# Side-chain changes in a minibinder against a bacterial HD domain-containing protein

The starting design was a 68-residue helical minibinder directed at a bacterial HD domain-containing protein. All structures and binding outcomes described here were computed predictions, and none was measured experimentally.

Target sequence: MSSMVDEIRDELLSLIPELAEIKDEALRDGVVDCFTIALDEGGYKPEDMDRMPFTLQIENCPVSLLEHIKGVLATSLAIARTMETVYGPRVSIDRDALIAGALLHDVGKLIEYAEEEGEFIASDTGMLVRHNIIGAQIAREAGLPIEVSHIIAYHSIDVEITRRTIEAYIVHISDFINSEVFK

Starting design: MTEKEFKTLSLFLENMIMADIAADGDEELAEELKEAAEEIYEENPDDPEAMKEFQKKLLEVAMEILAR

Backbone model:
Amino acid sequence: MSSMVDEIRDELLSLIPELAEIKDEALRDGVVDCFTIALDEGGYKPEDMDRMPFTLQIENCPVSLLEHIKGVLATSLAIARTMETVYGPRVSIDRDALIAGALLHDVGKLIEYAEEEGEFIASDTGMLVRHNIIGAQIAREAGLPIEVSHIIAYHSIDVEITRRTIEAYIVHISDFINSEVFK
Amino acid sequence: MTEKEFKTLSLFLENMIMADIAADGDEELAEELKEAAEEIYEENPDDPEAMKEFQKKLLEVAMEILAR
């Protein structure tokens, strides 16, 4: 019998085949570790990501957390491809970091949200610390490079920030459009 | 606790976490950033804008590390 970590890894790879598009094996394993940590701390199974709302800000939210992270990734890759096509070598985008950041940008919601009596609400932790900060901390603890933690921390903003890496900008804009169209 | 005090506490806790992230393994830098966040919070326990301004500075530290 494989370990619980191996079972979670297999389920994540099945649910999110996009993980295989990360070429750096250590980074790919780190992303899986981030999801595993967040799922365990939140008390969720991987399949629960497809029944969780991507946001508590939308009543009867029509899009799951899993659908949302895949949408943000697909949008991010399309933007990155367009920018590289238009600007050529004047733009350099770290594809692995972009994929990792896009997949992980909302990972902190697995801790930010608790399920009580069939409803998702803010957890005790989520009342104090927002998901982007929670997720960035998880990425740091899992040993991911600062480039990925930066994408996660700055994809969602209550603070006006004038500067981000290009990957963080792409994920932020992709997250914005994949959120606002459902509000 | 007032709404401003709660928001300031929330941002302070976030900044303590962000200090570690921004320092990127430099424990001395992380401690300096945390001490700065603590000092600002102690002097401004009901001013979310003071904490937001410090969060912007943590971003600049992170960008400097990324640029090296």

The binder lay against the target with its first and third helices. Helix 1 ran from target Leu128 past Ile133 to Arg140, with salt bridges from binder Lys7 to target Asp158 and from binder Glu14 to target Arg130. Binder Asp24, in the following loop, rested on target Ile146. Helix 3 covered target Ile146, His150, Tyr154 and much of the loop from Val159 to Thr165. Each step was made on, and compared with, the best design so far, called the reference.

## Step 1: Glutamate 60 to glutamine

Changing glutamate 60 to glutamine gave a large predicted impairment in binding. Glu60, in helix 3, had only grazed target Arg163, yet the variant could not be placed on the target with confidence. Lost attraction to the arginine may have mattered, but so slight a contact did not explain the size of the effect.

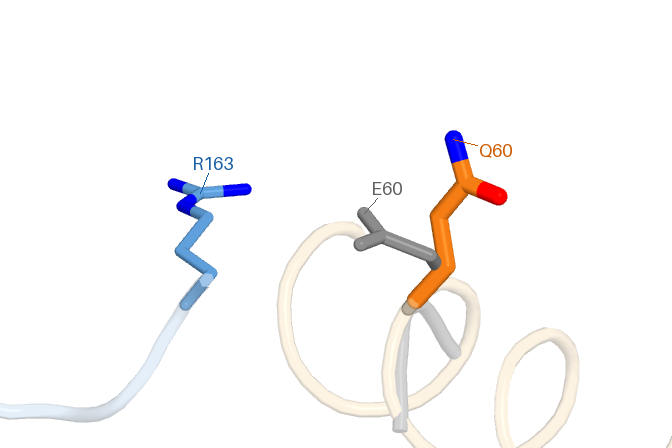
Glutamate 60 to glutamine, overlaid on the reference pose near target Arg163, with the old side chain gray, the new one orange and target residues blue. The close-ups each come from a single predicted structure, whose polar contacts are dashed; the discussion ignores those that don't recur across predictions.

## Step 2: Lysine 56 to aspartate

Put simply, lysine 56 to aspartate made the modelled binder hold the target far less tightly. Lys56, in helix 3, had lain against target Val159 and Glu160, and no reliable pose emerged without it. A short acidic side chain probably sacrificed that packing and repelled Glu160.

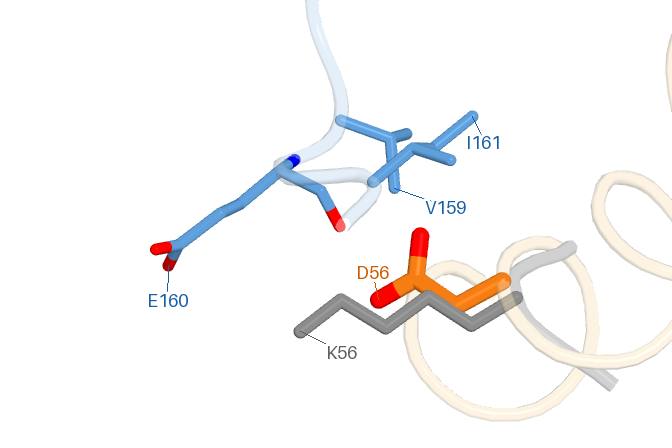
Lysine 56 to aspartate, overlaid on the reference pose beside target Val159, Glu160 and Ile161.

## Step 3: Leucine 59 to glutamine and methionine 63 to isoleucine

Where leucine 59 became glutamine and methionine 63 became isoleucine, predicted affinity was roughly preserved. In helix 3, Gln59 kept target Tyr154, exchanged Ile161 for Thr162 and Arg163, and hydrogen-bonded to the Arg163 backbone. Ile63 kept target Arg163 and Arg164 but traded Thr165 for His150. Binder Asp20, Lys52 and Ile65 lost contacts, so gains and losses may have cancelled. The pair was not kept.

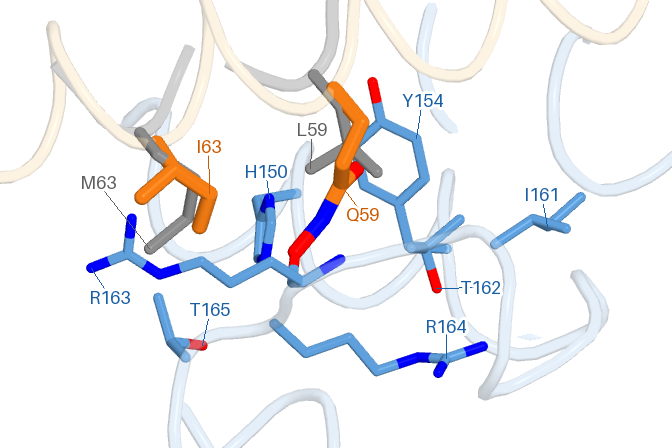
Leucine 59 to glutamine and methionine 63 to isoleucine, with target His150, Tyr154 and Ile161 through Thr165.

## Step 4: Methionine 63 to glutamine

In silico, methionine 63 to glutamine lowered affinity. Gln63 hydrogen-bonded to the backbone of target Arg163 but gave up methionine's packing against Arg164 and Thr165, and binder Asp20 and Ile65 again lost contacts. The polar bond apparently did not repay the lost coverage of the target loop.

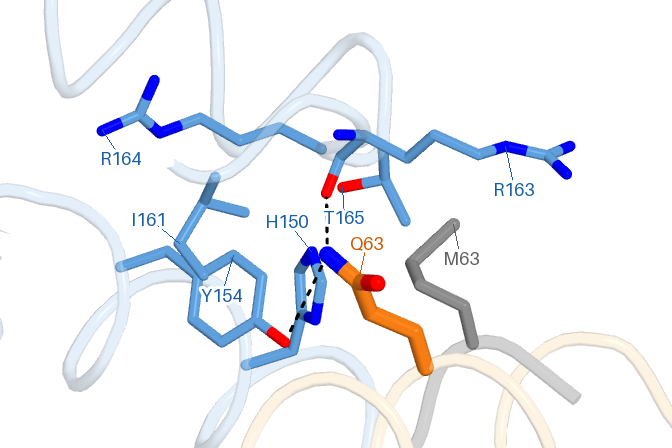
Methionine 63 to glutamine, with target Arg163, Arg164 and Thr165.

## Step 5: Alanine 62 to glycine

Alanine 62 was changed to glycine. Relative to the reference, predicted affinity was raised, and the variant became the new reference. In helix 3, alanine had only brushed target Ile146, and glycine only brushed Tyr154. Neighboring binder Met63 gained target Tyr154 and lost Thr165, hinting that the helix settled differently, although the contacts gave no clear cause.

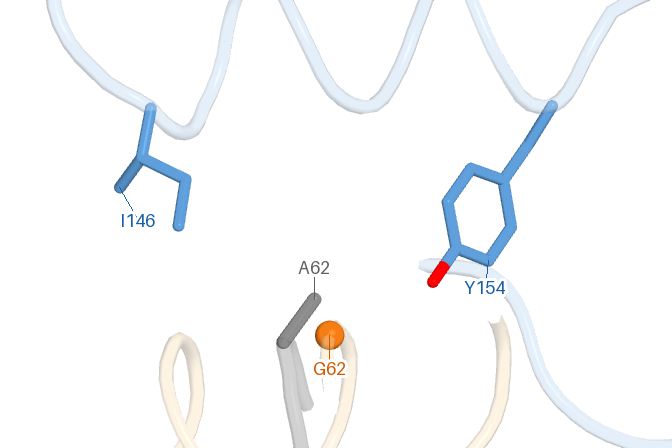
Alanine 62 to glycine, with target Ile146 and Tyr154.

## Step 6: Aspartate 20 to arginine

After aspartate 20 was changed to arginine, computed binding was far worse than that of the reference. Asp20, in helix 1, had by then made only marginal contact with target Arg140, and the variant had no dependable pose. Replacing a negative charge with a positive one near that arginine plausibly turned attraction into repulsion.

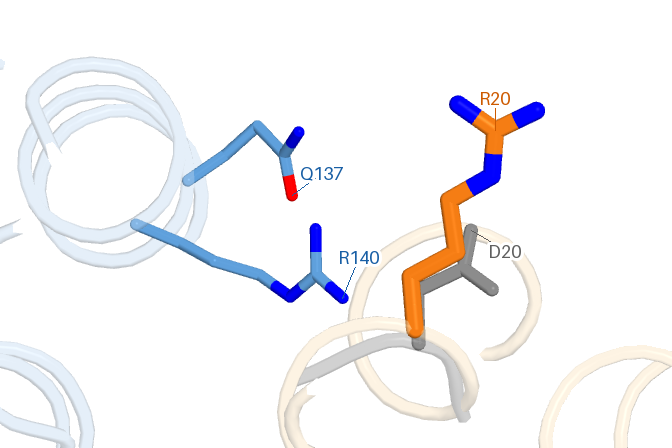
Aspartate 20 to arginine, with target Gln137 and Arg140.

## Step 7: Glutamate 14 to tryptophan

Glutamate 14 to tryptophan produced a severe predicted impairment. From helix 1, Glu14 had packed against target Val129 and Ile133 while holding Arg130 through both a backbone hydrogen bond and a salt bridge. The variant's placement was uncertain, presumably because a bulky, neutral ring could not replace the carboxylate.

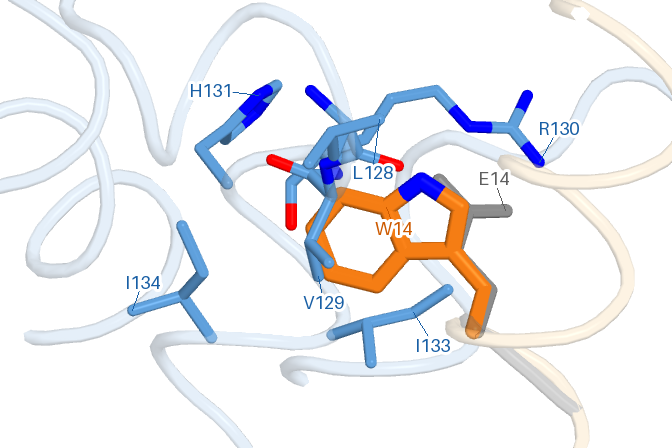
Glutamate 14 to tryptophan, overlaid on the reference pose beside target Val129, Arg130 and Ile133.

## Step 8: Aspartate 24 to glutamate and methionine 63 to leucine

Together, aspartate 24 to glutamate and methionine 63 to leucine made the modelled binder stick much less tightly. Glu24 retained the loop's contact with target Ile146, whereas Leu63 kept target Tyr154 and Arg163 but lost His150 and Arg164. Leucine's shorter reach may have contributed, but neither change was tested alone.

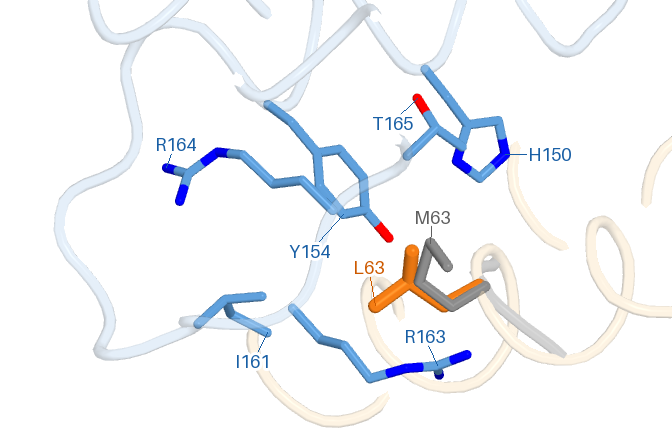
Methionine 63 to leucine, with target His150, Tyr154, Arg163 and Arg164.

## Step 9: Glycine 62 to glutamate

Where glycine 62 became glutamate, predicted affinity climbed, and the change was carried forward. Glycine had scarcely reached target Tyr154, but Glu62 packed against Ile146 and hydrogen-bonded to His150. Its methylene groups and polar tip appeared to suit this mixed surface. Elsewhere, binder Met18 gained target Tyr154, and binder Gln55 exchanged a hydrogen bond to target Arg130 for packing against Ile157. Binder Leu59 lost target Ile157 and a backbone hydrogen bond to Tyr154.

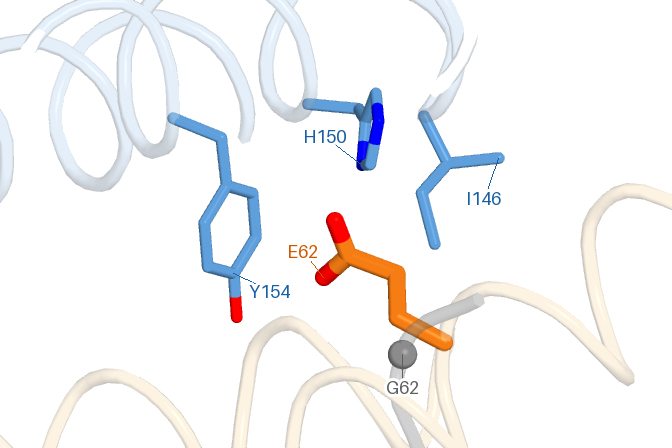
Glycine 62 to glutamate, with target Ile146, His150 and Tyr154.

## Step 10: Methionine 18 to leucine and leucine 59 to alanine

In silico, methionine 18 to leucine combined with leucine 59 to alanine raised affinity, and both entered the reference. Leu18, in helix 1, kept target Ile133 but lost Tyr154, while Ala59 still met Tyr154 and Ile161. Binder Glu62 added packing against target His150, and binder Ile17 lost target Val129. Less bulk around Tyr154 may have allowed a closer fit, though neither change could be credited separately.

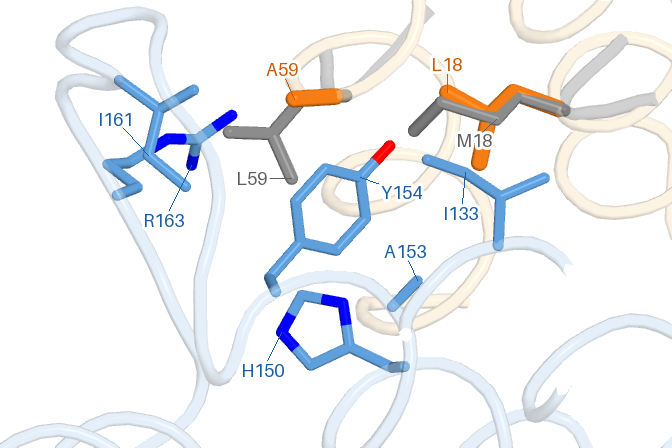
Methionine 18 to leucine and leucine 59 to alanine, with target Ile133, Tyr154 and Ile161.

## Step 11: Glutamate 14 to aspartate

Glutamate 14 was changed to aspartate. Against the reference, predicted affinity was lowered. Asp14 still touched target Ile133 but lost Val129 and both polar links to Arg130, and binder Ser10 ceased packing against target Leu128. Because the charge was unchanged, glutamate's extra reach seemed to matter.

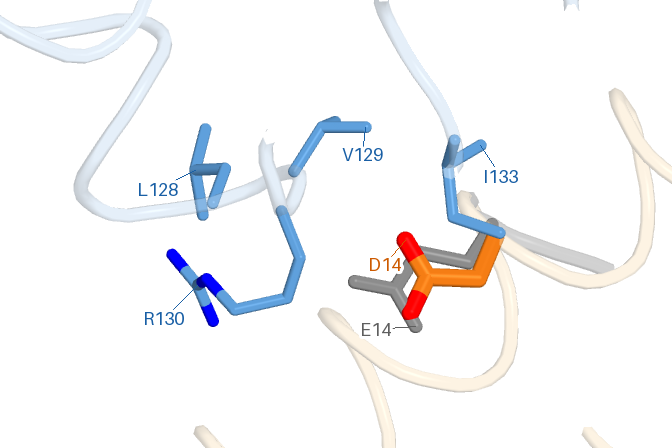
Glutamate 14 to aspartate, with target Leu128, Val129, Arg130 and Ile133.

## Step 12: Serine 10 to alanine and glutamate 62 to aspartate

With serine 10 changed to alanine and glutamate 62 to aspartate, computed binding was worse than the reference's. Ala10, in helix 1, stayed against target Leu128 but lacked the hydroxyl that had bonded to its backbone. Asp62 kept target Ile146 and the His150 hydrogen bond, while its other packing moved from His150 to Tyr154. Binder Ile65 gained target Ile146, and binder Phe6 lost target Met127. Either change could have been responsible.

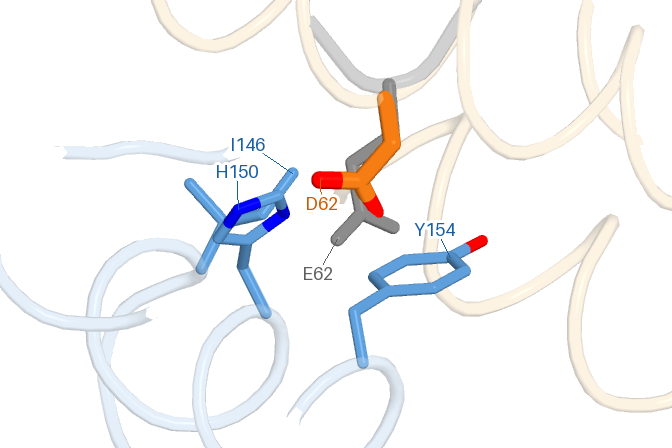
Glutamate 62 to aspartate, with target Ile146, His150 and Tyr154.

## Step 13: Aspartate 24 to tyrosine

Aspartate 24 to tyrosine caused a large predicted impairment. Asp24 had rested on target Ile146, whereas the variant yielded no trustworthy bound arrangement. The ring may have crowded this edge of the interface or disturbed a binder loop shaped by the short aspartate.

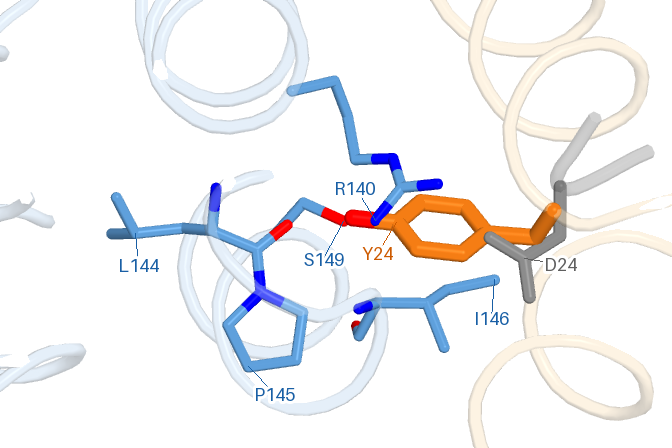
Aspartate 24 to tyrosine, overlaid on the reference pose beside target Arg140, Pro145 and Ile146.

## Step 14: Phenylalanine 6 to leucine

Put simply, phenylalanine 6 to leucine left the modelled binder holding on about as before. Phe6, early in helix 1, had covered target Met127 and Leu128, while Leu6 merely skimmed Leu128. That peripheral packing apparently contributed little. The reference kept phenylalanine.

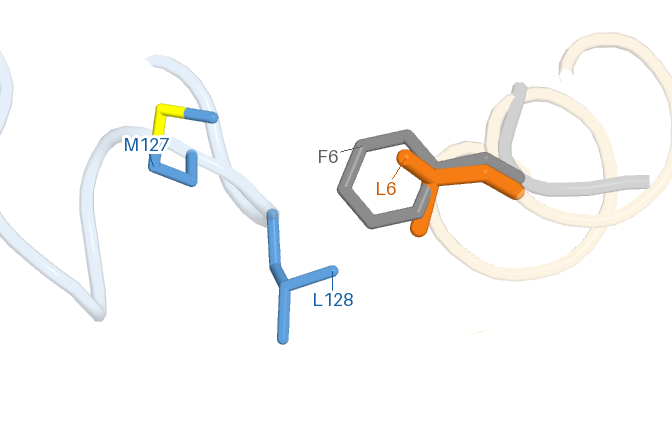
Phenylalanine 6 to leucine, with target Met127 and Leu128.

## Step 15: Aspartate 24 to phenylalanine

Where aspartate 24 became phenylalanine, predicted affinity fell sharply. Phe24 kept target Ile146 and added Arg140, while binder Phe6 lost target Met127, so the contacts did not account for the fall. Every variant replacing Asp24 fared badly, including the paired change to glutamate, which suggested a role for aspartate's size and loop geometry beyond its charge.

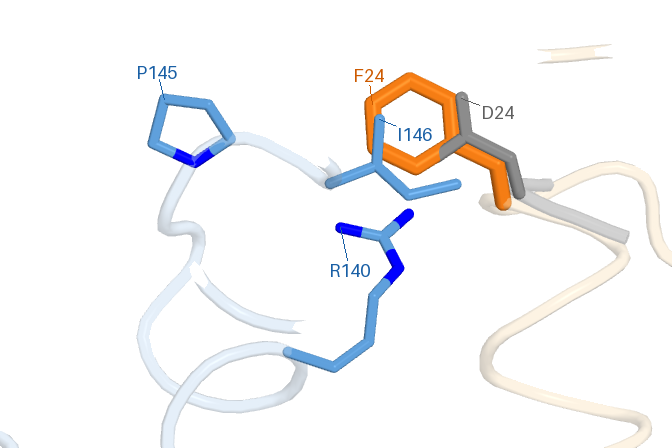
Aspartate 24 to phenylalanine, with target Arg140, Pro145 and Ile146.

## Step 16: Serine 10 to phenylalanine and leucine 11 to phenylalanine

In silico, changing both serine 10 and leucine 11 to phenylalanine greatly lowered affinity. Phe10 lay against target Leu128 and Arg130 but lost serine's hydrogen bond to the Leu128 backbone. Position 11 remained at the fringe of target Arg130, and binder Phe6 lost target Met127. The missing bond echoed step 12, though its effect could not be separated from that of the added rings.

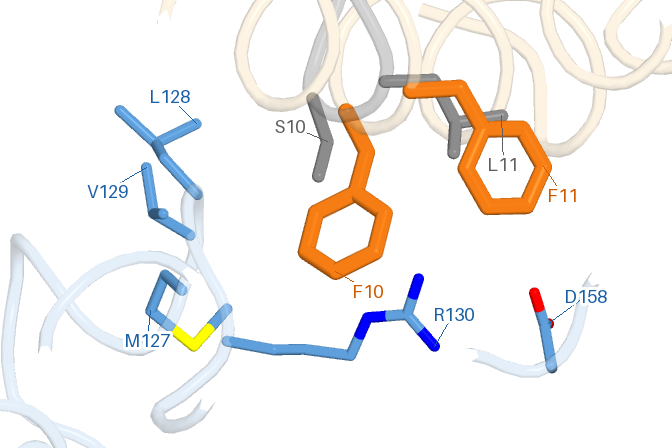
Serine 10 and leucine 11 to phenylalanine, with target Met127 through Arg130 and Asp158.

## Step 17: Phenylalanine 6 to leucine and leucine 66 to lysine

Phenylalanine 6 was changed to leucine and leucine 66 to lysine. Relative to the reference, predicted affinity was much lower. Leu6 again only skimmed target Leu128. Near the end of helix 3, Leu66 had sat against target Ile146, Glu147 and His150, but Lys66 met only Thr165. Since the position 6 change alone had been neutral, lysine was the likely cause, probably through lost hydrophobic packing.

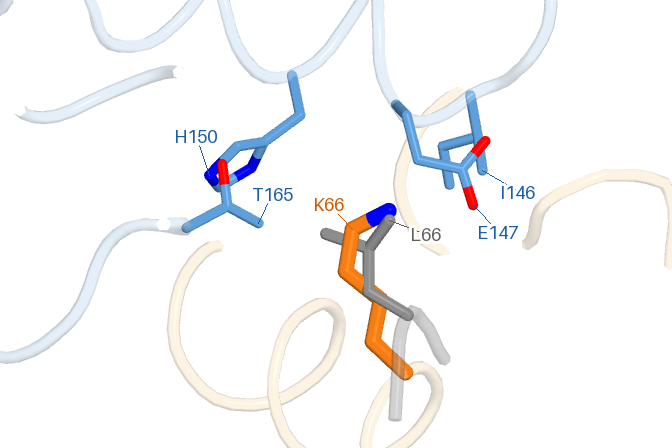
Leucine 66 to lysine, with target Ile146, Glu147, His150 and Thr165.

## Step 18: Leucine 58 to methionine

After leucine 58 was changed to methionine, computed binding was far worse than that of the reference. Both side chains, in helix 3, made only glancing contact with target Tyr154, and binder Gln55 regained its hydrogen bond to target Arg130. These contacts left the result unexplained, although altered packing within the binder was a possibility.

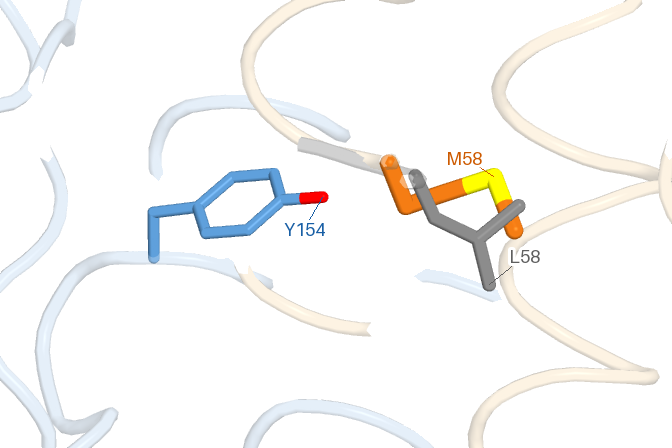
Leucine 58 to methionine, with target Tyr154.

## The final design

The best design was the one from step 10, which combined methionine 18 to leucine, leucine 59 to alanine and alanine 62 to glutamate, the last by way of glycine. Its predicted binding was far better than the starting design's, and its interface was modelled with confidence.

Final design: MTEKEFKTLSLFLENMILADIAADGDEELAEELKEAAEEIYEENPDDPEAMKEFQKKLAEVEMEILAR

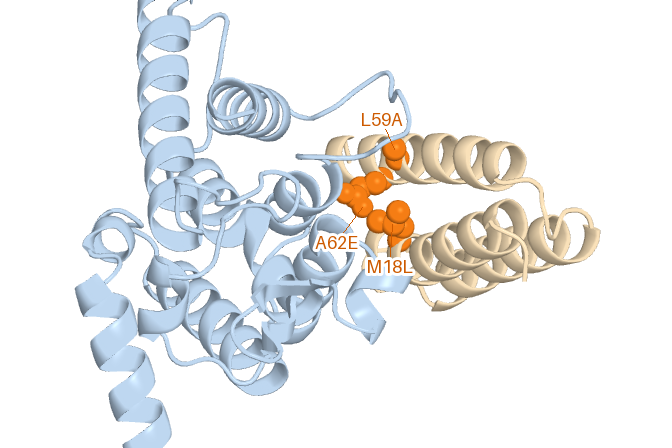
The final complex, with the target pale blue, the binder pale orange and the side chains that differ from the start as orange spheres.

## What the target wants from a binder

On binder helix 1, the predictions favored glutamate at position 14, long enough to engage both the side chain and backbone of target Arg130. Paired changes also pointed to serine at 10, bonded to the backbone of target Leu128. Binder Leu13, Ile17, Leu18 and Ile21 supplied the surrounding hydrophobic face, while position 6 tolerated leucine. Aspartate was preferred at binder positions 20 and 24, near target Arg140 and Ile146.

On helix 3, the predictions favored glutamate at 62 against target Ile146 and His150, leucine at 66 on the same patch, and methionine at 63 along the target loop. They also supported keeping binder Lys56, Leu58 and Glu60, and pairing a small Ala59 with Leu18.

The changes to avoid were charge reversals at binder positions 20 and 56, aromatic rings at 14 and 24 or at 10 and 11 together, a shorter acid at 14, glutamine at 60 or 63, and lysine at 66. Added contacts did not guarantee better predicted binding, and residues that hardly met the target were not necessarily free to change.